The binder covers a mixed surface on a MaoC-like domain-containing protein: an exposed strand edge, a neighbouring patch of nonpolar side chains on helices, and a short loop carrying a negative charge. All structures are computer models, and the effects on binding are predicted from their interfaces, not measured.

Target sequence: MYLDDLNPNMEIDIPEVIIDKERMIEFAKLYDPIPLHCDEEYAKSTRFGKLIAPGVMSFMAVWAKFMENDIFGDELIAGKSTKIEWFKPVFAEDVLKGKARIGSITRRNAYNGIAEVIIDVYNQHGELVLSDITESVVKYRV

Starting binder, 65 residues: MTEEEKGKGYKLEVFYNGEKEPILTLLNKDPDISFGEALLLHNKEARKRLPEDIIYKAIFLRLID

The binder's third strand pairs with the target strand running from Gly79 to Trp86. Its helix lies across the target's Phe27, Tyr31, Val56, Phe59 and Met60 and reaches the loop at Asp32 to Ile34. Each variant is made from the running best, initially the starting binder, and compared with it.

## Variant 1: N43L, E52K, F60K

Taken as a whole, the N43L, E52K, F60K variant is predicted to bind more tightly than the starting design. In the binder's helix, Asn43 hydrogen-bonds to the backbone of target Tyr31 and touches Val56. Leucine gives up that bond but packs against the target's Phe27, Tyr31 and Val56, a plausible fit for a nonpolar side chain. The new loop Lys52 keeps target Ile34 but leaves Pro35, while strand Lys60 keeps target Lys83 but leaves Thr82. Their separate contributions are unknown, and all three mutations are carried forward.

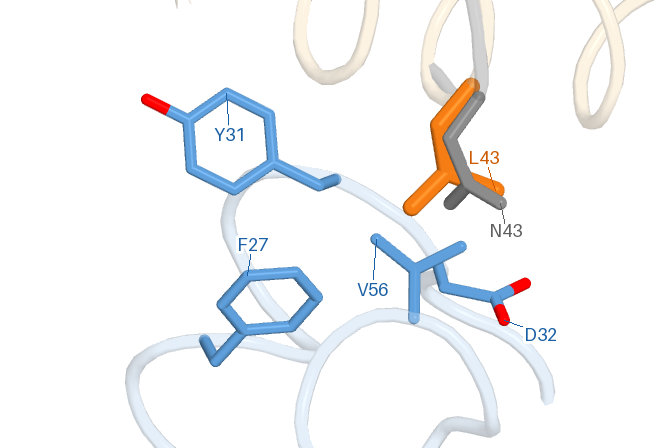
N43L beside target Phe27, Tyr31, Asp32 and Val56, with the old side chain gray, the new one orange and the target's residues blue. Here and below, any dashes link polar atoms that lie close in one sampled model; the text follows the consensus of the predictions, so the two can differ.

## Variant 2: R47H, K52W

Predicted binding after R47H and K52W is greatly reduced. Binder Arg47 reaches from the helix to form a salt bridge with target Asp32 and pack along Pro33 and Ile34. Histidine, shorter and mostly uncharged, makes no lasting contact. The binder's Trp52 trades target Ile34 for packing and a hydrogen bond at Asp32, apparently a poor substitute.

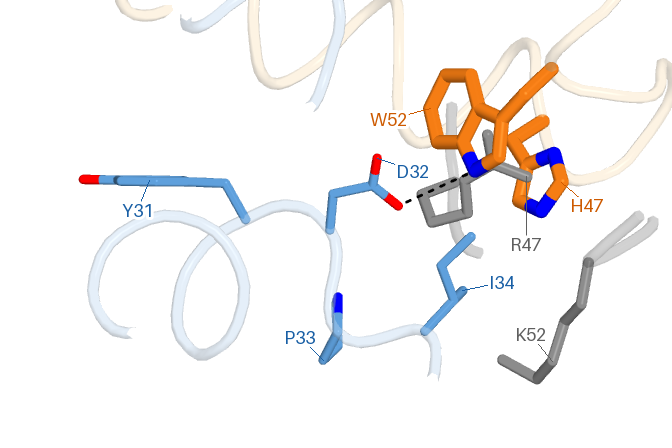
R47H and K52W with target Tyr31, Asp32, Pro33 and Ile34.

## Variant 3: L40V, K57Y, I59W

L40V, K57Y and I59W leave a much weaker predicted binder. In the binder's helix, Val40 keeps leucine's partners, target Phe27, Tyr31 and Met60. On its strand, Tyr57 retains backbone pairing with target Trp86 but loses lysine's packing on Glu85. Binder Trp59 still touches target Trp86, but exchanges isoleucine's packing on Ile84 for Val56. The large ring may sit poorly against the target strand, although any of the mutations could contribute.

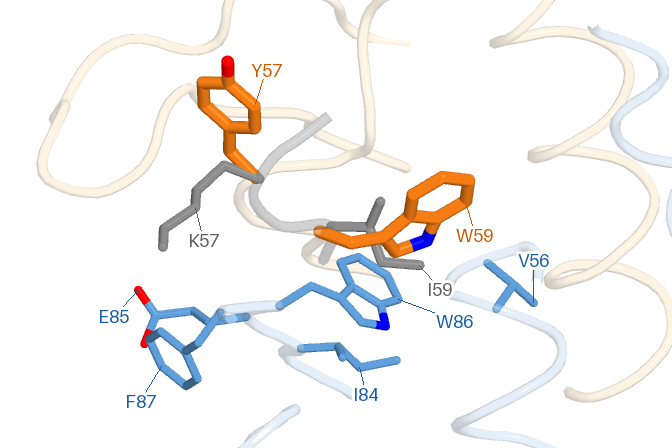
I59W and K57Y with target Val56, Ile84, Glu85, Trp86 and Phe87.

## Variant 4: Y10T, R47N

Judged against the running best, Y10T with R47N confers little change in predicted binding. On the binder's first strand, Thr10 loses tyrosine's hydrogen bond to the backbone of target Gly79. Binder Asn47 replaces the salt bridge to target Asp32 with a hydrogen bond, keeping Pro33 but losing Ile34. A neutral donor can seemingly serve this carboxylate, and the tyrosine's bond appears dispensable here. Neither mutation is kept.

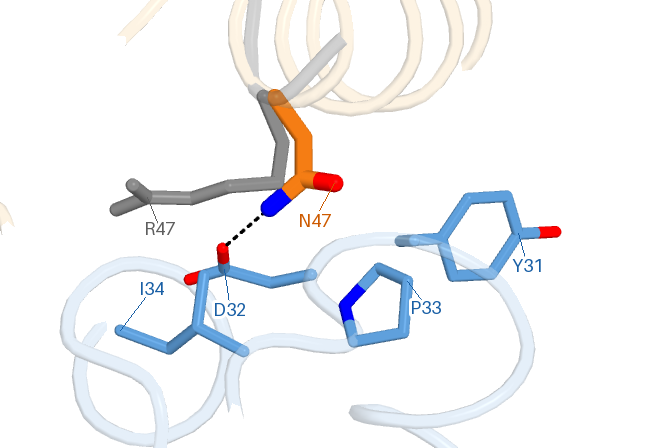
R47N beside target Tyr31, Asp32, Pro33 and Ile34.

## Variant 5: R47H, K60E, L61R

The R47H, K60E, L61R variant is expected to bind far less tightly than the running best. It cannot be placed reliably on the target, so its new contacts are unknown. It removes the binder arginine that pairs with target Asp32, reverses the charge beside target Lys83, and introduces a charge where the binder's strand pairs with target Thr82. Which change matters most is unresolved.

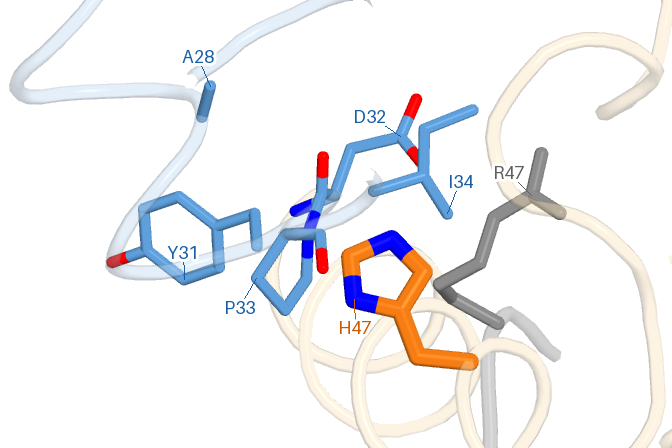
R47H, with the variant laid onto the earlier design's pose, near target Ala28, Tyr31, Asp32, Pro33 and Ile34.

## Variant 6: F35Y, L40F, I59M

With F35Y, L40F and I59M, modelled binding falls sharply. Binder Phe35 lies against target Gly79, Ser81 and Thr82; tyrosine turns the Thr82 contact into a hydrogen bond. Binder Phe40 keeps leucine's partners, but neighbouring Leu39 loses target Phe59 and Met60, suggesting that added bulk shifts the helix. Binder Met59, like tryptophan earlier, reaches target Val56 and stops packing on Ile84.

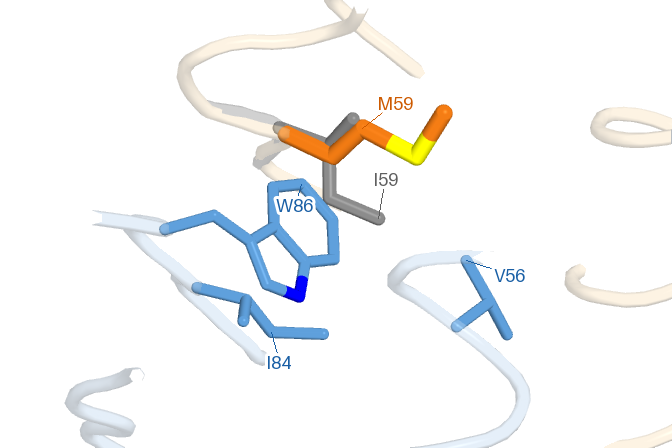
I59M among target Val56, Ile84 and Trp86.

## Variant 7: F35E, R47Q

F35E and R47Q make the binder weaker in the prediction. Binder Glu35 hydrogen-bonds to the backbone of target Ser81 and Thr82 and to the Thr82 side chain. Binder Gln47 trades the salt bridge with target Asp32 for a hydrogen bond, much as asparagine does. That resemblance points tentatively to position 35, where the new bonds may not repay the cost of stripping water from a carboxylate and losing an aromatic face.

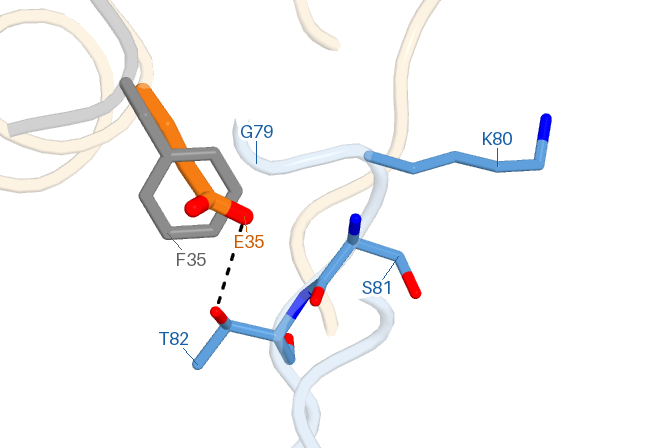
F35E against target Gly79, Lys80, Ser81 and Thr82.

## Variant 8: L39Y, K52E

Relative to the running best, L39Y with K52E confers diminished predicted binding. Leu39, in the binder's helix, packs on target Val56, Phe59 and Met60. Tyrosine leaves Phe59 and reaches Ile84, while binder Ile59 loses its own packing on Ile84, as though displaced by the ring. Binder Glu52 restores the starting residue and its contact with target Pro35, but also returns negative charge to the loop bearing on the target's Asp32 region.

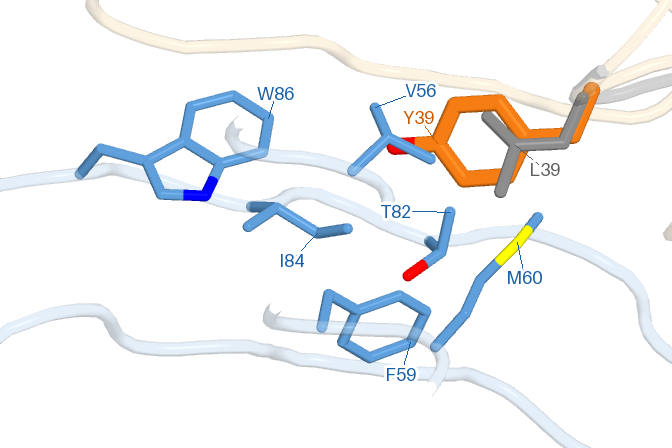
L39Y among target Val56, Phe59, Met60, Thr82, Ile84 and Trp86.

## Variant 9: L43D, Y56P

In the model, the L43D, Y56P variant may well bind as tightly as the running best. Binder Asp43 keeps target Val56, loses Phe27 and Tyr31, and sits near the like charge of Asp32. In the loop before the binder's third strand, Pro56 only grazes target Trp86, against which tyrosine packs. The contacts do not explain why these losses cost so little; proline might compensate by stiffening the loop. Neither mutation is adopted from this variant.

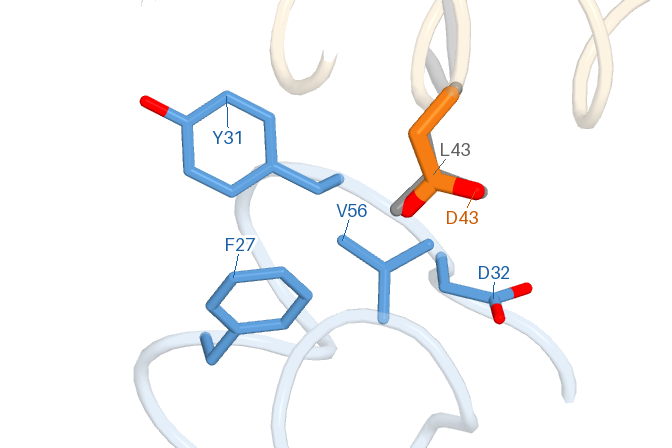
L43D with target Phe27, Tyr31, Asp32 and Val56.

## Variant 10: L43E, K44F, I59L

Computed binding after L43E, K44F and I59L is much reduced. Binder Glu43 loses the aromatic contacts and approaches target Asp32, as aspartate does, while binder Phe44 packs on target Tyr31 just as lysine does. Binder Leu59 keeps its backbone pairing and its contact with target Trp86, but no longer packs on Ile84. That loss recurs with tryptophan and methionine, suggesting that isoleucine's shape matters beyond its hydrophobicity.

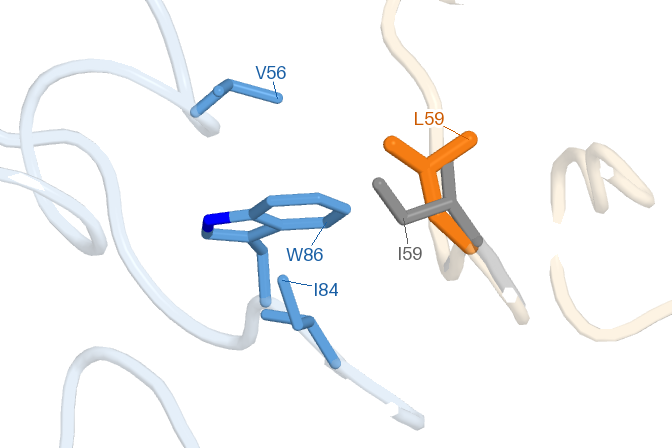
I59L beside target Val56, Ile84 and Trp86.

## Variant 11: L43T, Y56P

L43T and Y56P leave a stronger predicted binder. Binder Thr43 packs on target Tyr31 and Val56, though not on Phe27, and binder Pro56 again makes only glancing contact with target Trp86. Since variant 9 has the same proline, the comparison isolates an advantage of threonine over aspartate, probably because it retains Tyr31 and brings no negative charge near Asp32. The gain over the running best cannot be assigned to either mutation alone. Both are carried forward.

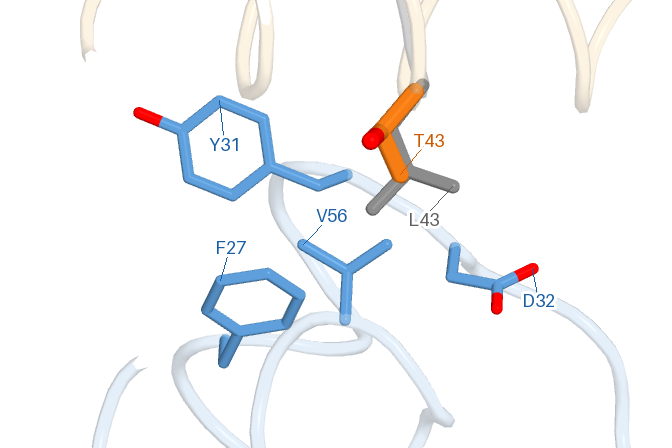
L43T with target Phe27, Tyr31, Asp32 and Val56.

## Variant 12: E3K, G36D

Against the new running best, E3K with G36D confers essentially no change in expected binding. Position 3, in the binder's opening loop, has no persistent target contact with either charge. In the binder's helix, Asp36 just brushes target Trp63, where glycine makes no lasting contact. Both sites seem peripheral, and neither mutation is retained.

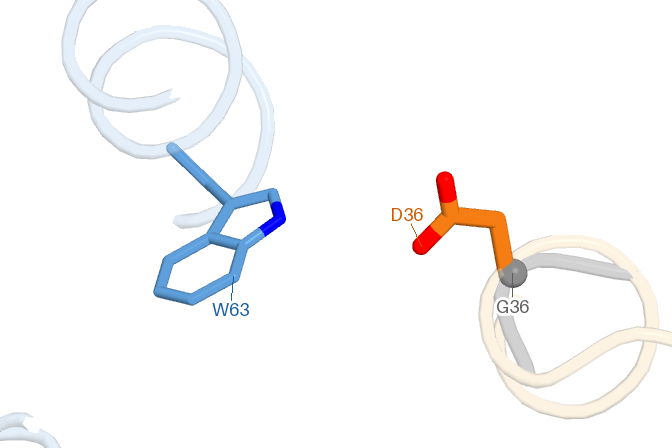
G36D near target Trp63.

## Variant 13: N17E, S34T, H42A

The N17E, S34T, H42A variant is predicted to bind about as tightly as the running best. These binder positions, two in loops and one in the helix, do not engage the target before or after mutation. Elsewhere, the binder loses Tyr10's hydrogen bond to target Gly79 and Leu63's packing on target Lys80, with little apparent cost. The running best stands.

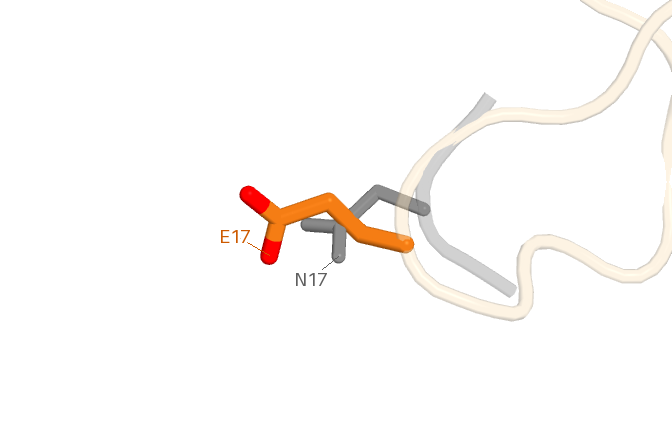
N17E, with no target residue close enough to be drawn.

## Variant 14: L40I, I59W

Following L40I and I59W, predicted binding is reduced. Binder Ile40 retains target Tyr31 and Met60 but loses Phe27, which binder Thr43 picks up. Binder Trp59 again swaps packing on target Ile84 for Val56, and the binder's Leu39 and Thr43 both lose Val56. The indole may be crowding the helix away from that residue, though the change at position 40 could share responsibility.

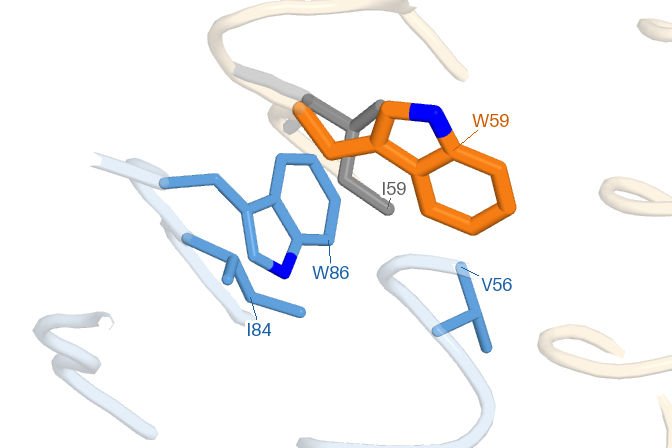
I59W among target Val56, Ile84 and Trp86.

## Variant 15: T2S, G36D

T2S and G36D leave an equally good binder, as far as the prediction can tell. Neither threonine nor serine at binder position 2 holds on to the target, and binder Asp36 only skims target Met60 and Trp63. A salt bridge appears between binder Glu5 and target Arg108 without evident benefit, perhaps because an exposed ion pair gains little over contact with water. The mutations are set aside.

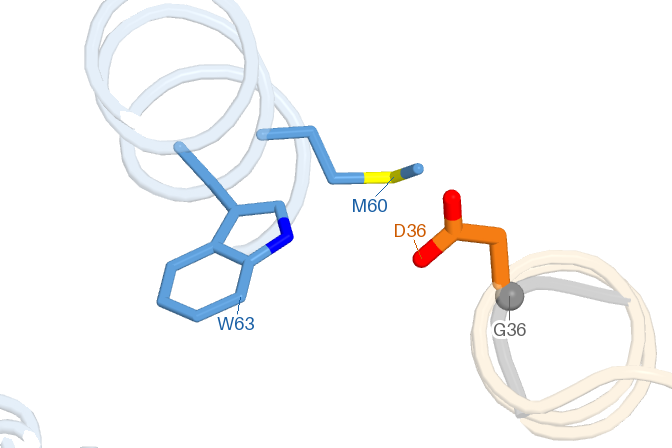
G36D near target Met60 and Trp63.

## Variant 16: R47K, R62P

Compared with the running best, R47K with R62P confers greatly diminished predicted binding. No dependable bound arrangement emerges. Lysine preserves the charge that binder position 47 offers target Asp32. Proline at binder position 62 removes an arginine that packs on target Ser81 and forms a salt bridge with Glu135. It also lacks a backbone NH and may distort the pairing strand, making it the likelier, though unproven, cause.

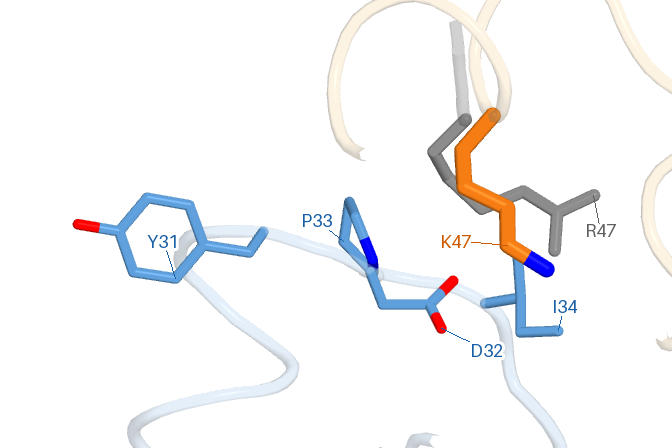
R47K with target Tyr31, Asp32, Pro33 and Ile34.

## Variant 17: Y10E, K57N

The Y10E, K57N variant is expected to bind much less tightly than the running best. Its placement is too uncertain to assign contacts. Binder Tyr10 normally hydrogen-bonds to target Gly79, and binder Lys57 pairs through its backbone with target Trp86. Because variant 4 tolerates losing the tyrosine, the new negative charge or asparagine's low preference for strands offers a more plausible explanation.

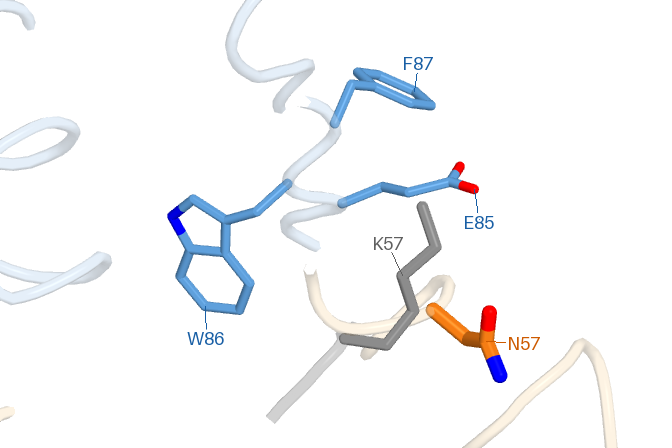
K57N beside target Glu85, Trp86 and Phe87.

## Variant 18: R47N, K52D, D65F

Modelled binding after R47N, K52D and D65F is greatly reduced. Binder Asn47 hydrogen-bonds to target Asp32, and binder Asp52 packs on target Ile34 and Pro35. At the binder's end, Phe65 loses aspartate's faint contact with target Lys80. R47N is tolerated in variant 4, but here the binder sheds two positive charges and gains a negative one near the target's acidic loop, which may be too large a shift.

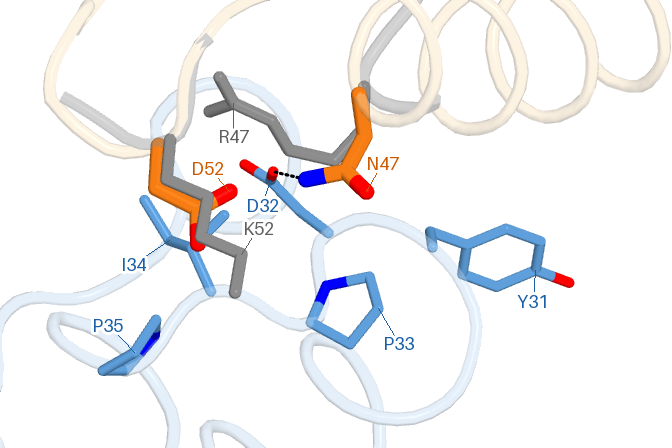
R47N and K52D with target Tyr31, Asp32, Pro33, Ile34 and Pro35.

## Variant 19: G36D, H42A

G36D and H42A leave predicted binding about the same. Neither position in the binder's helix makes sustained contact with the target, with the old side chains or the new. This agrees with their earlier appearances, and neither mutation is kept.

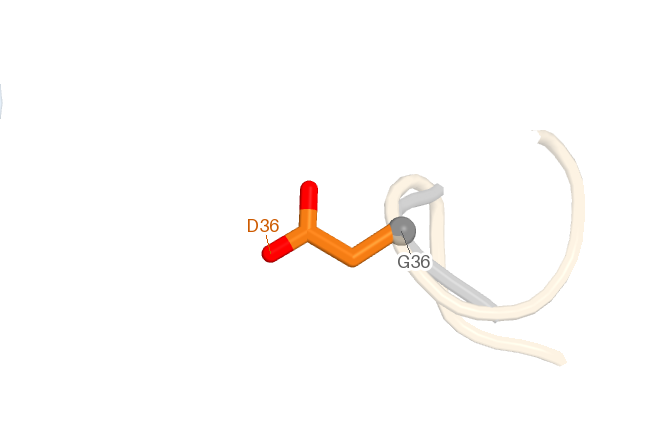
G36D, with no target residue near enough to be drawn.

## The design and its target

The overall best is variant 11, which differs from the start by N43T, E52K, Y56P and F60K. It is predicted to bind far better than the starting design, and its interface is modelled with confidence.

Final sequence: MTEEEKGKGYKLEVFYNGEKEPILTLLNKDPDISFGEALLLHTKEARKRLPKDIIPKAIKLRLID

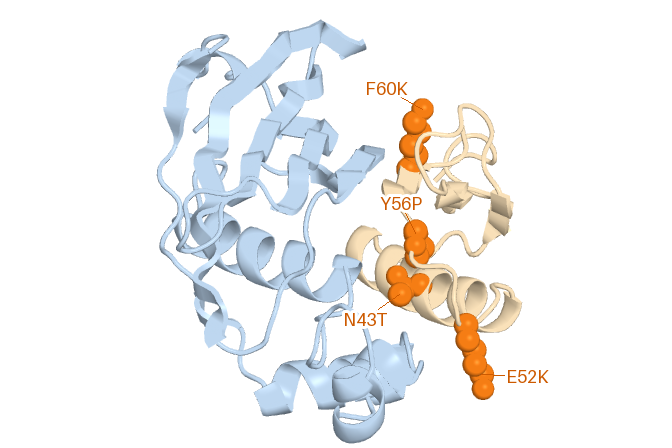
The whole final complex, with the target pale blue, the binder pale orange and the side chains that differ from the start as orange spheres.

The predictions favor a binder strand whose residues 57, 59, 61 and 63 pair with the backbone of target Trp86, Ile84, Thr82 and Lys80, with Arg62 reaching target Glu135. Binder position 59 appears to need isoleucine: every replacement tried loses packing on target Ile84 and belongs to a variant with weaker predicted binding, though none is tested alone.

In the binder's helix, the predictions favor phenylalanine at 35 against the target strand, leucines at 39 and 40 on the nonpolar patch, and a small, neutral threonine at 43 against target Tyr31 and Val56. Target Asp32 is suited by arginine at binder position 47, or by asparagine in one setting, with lysine nearby at 52. Proline is accommodated in the loop at 56, and binder positions 2, 3, 17, 34, 36 and 42 tolerate the changes tried.

The same predictions argue against bulkier rings at binder positions 39, 40 and 59, histidine at 47, acidic side chains at 35 or facing the target's Asp32 loop, and proline within the pairing strand.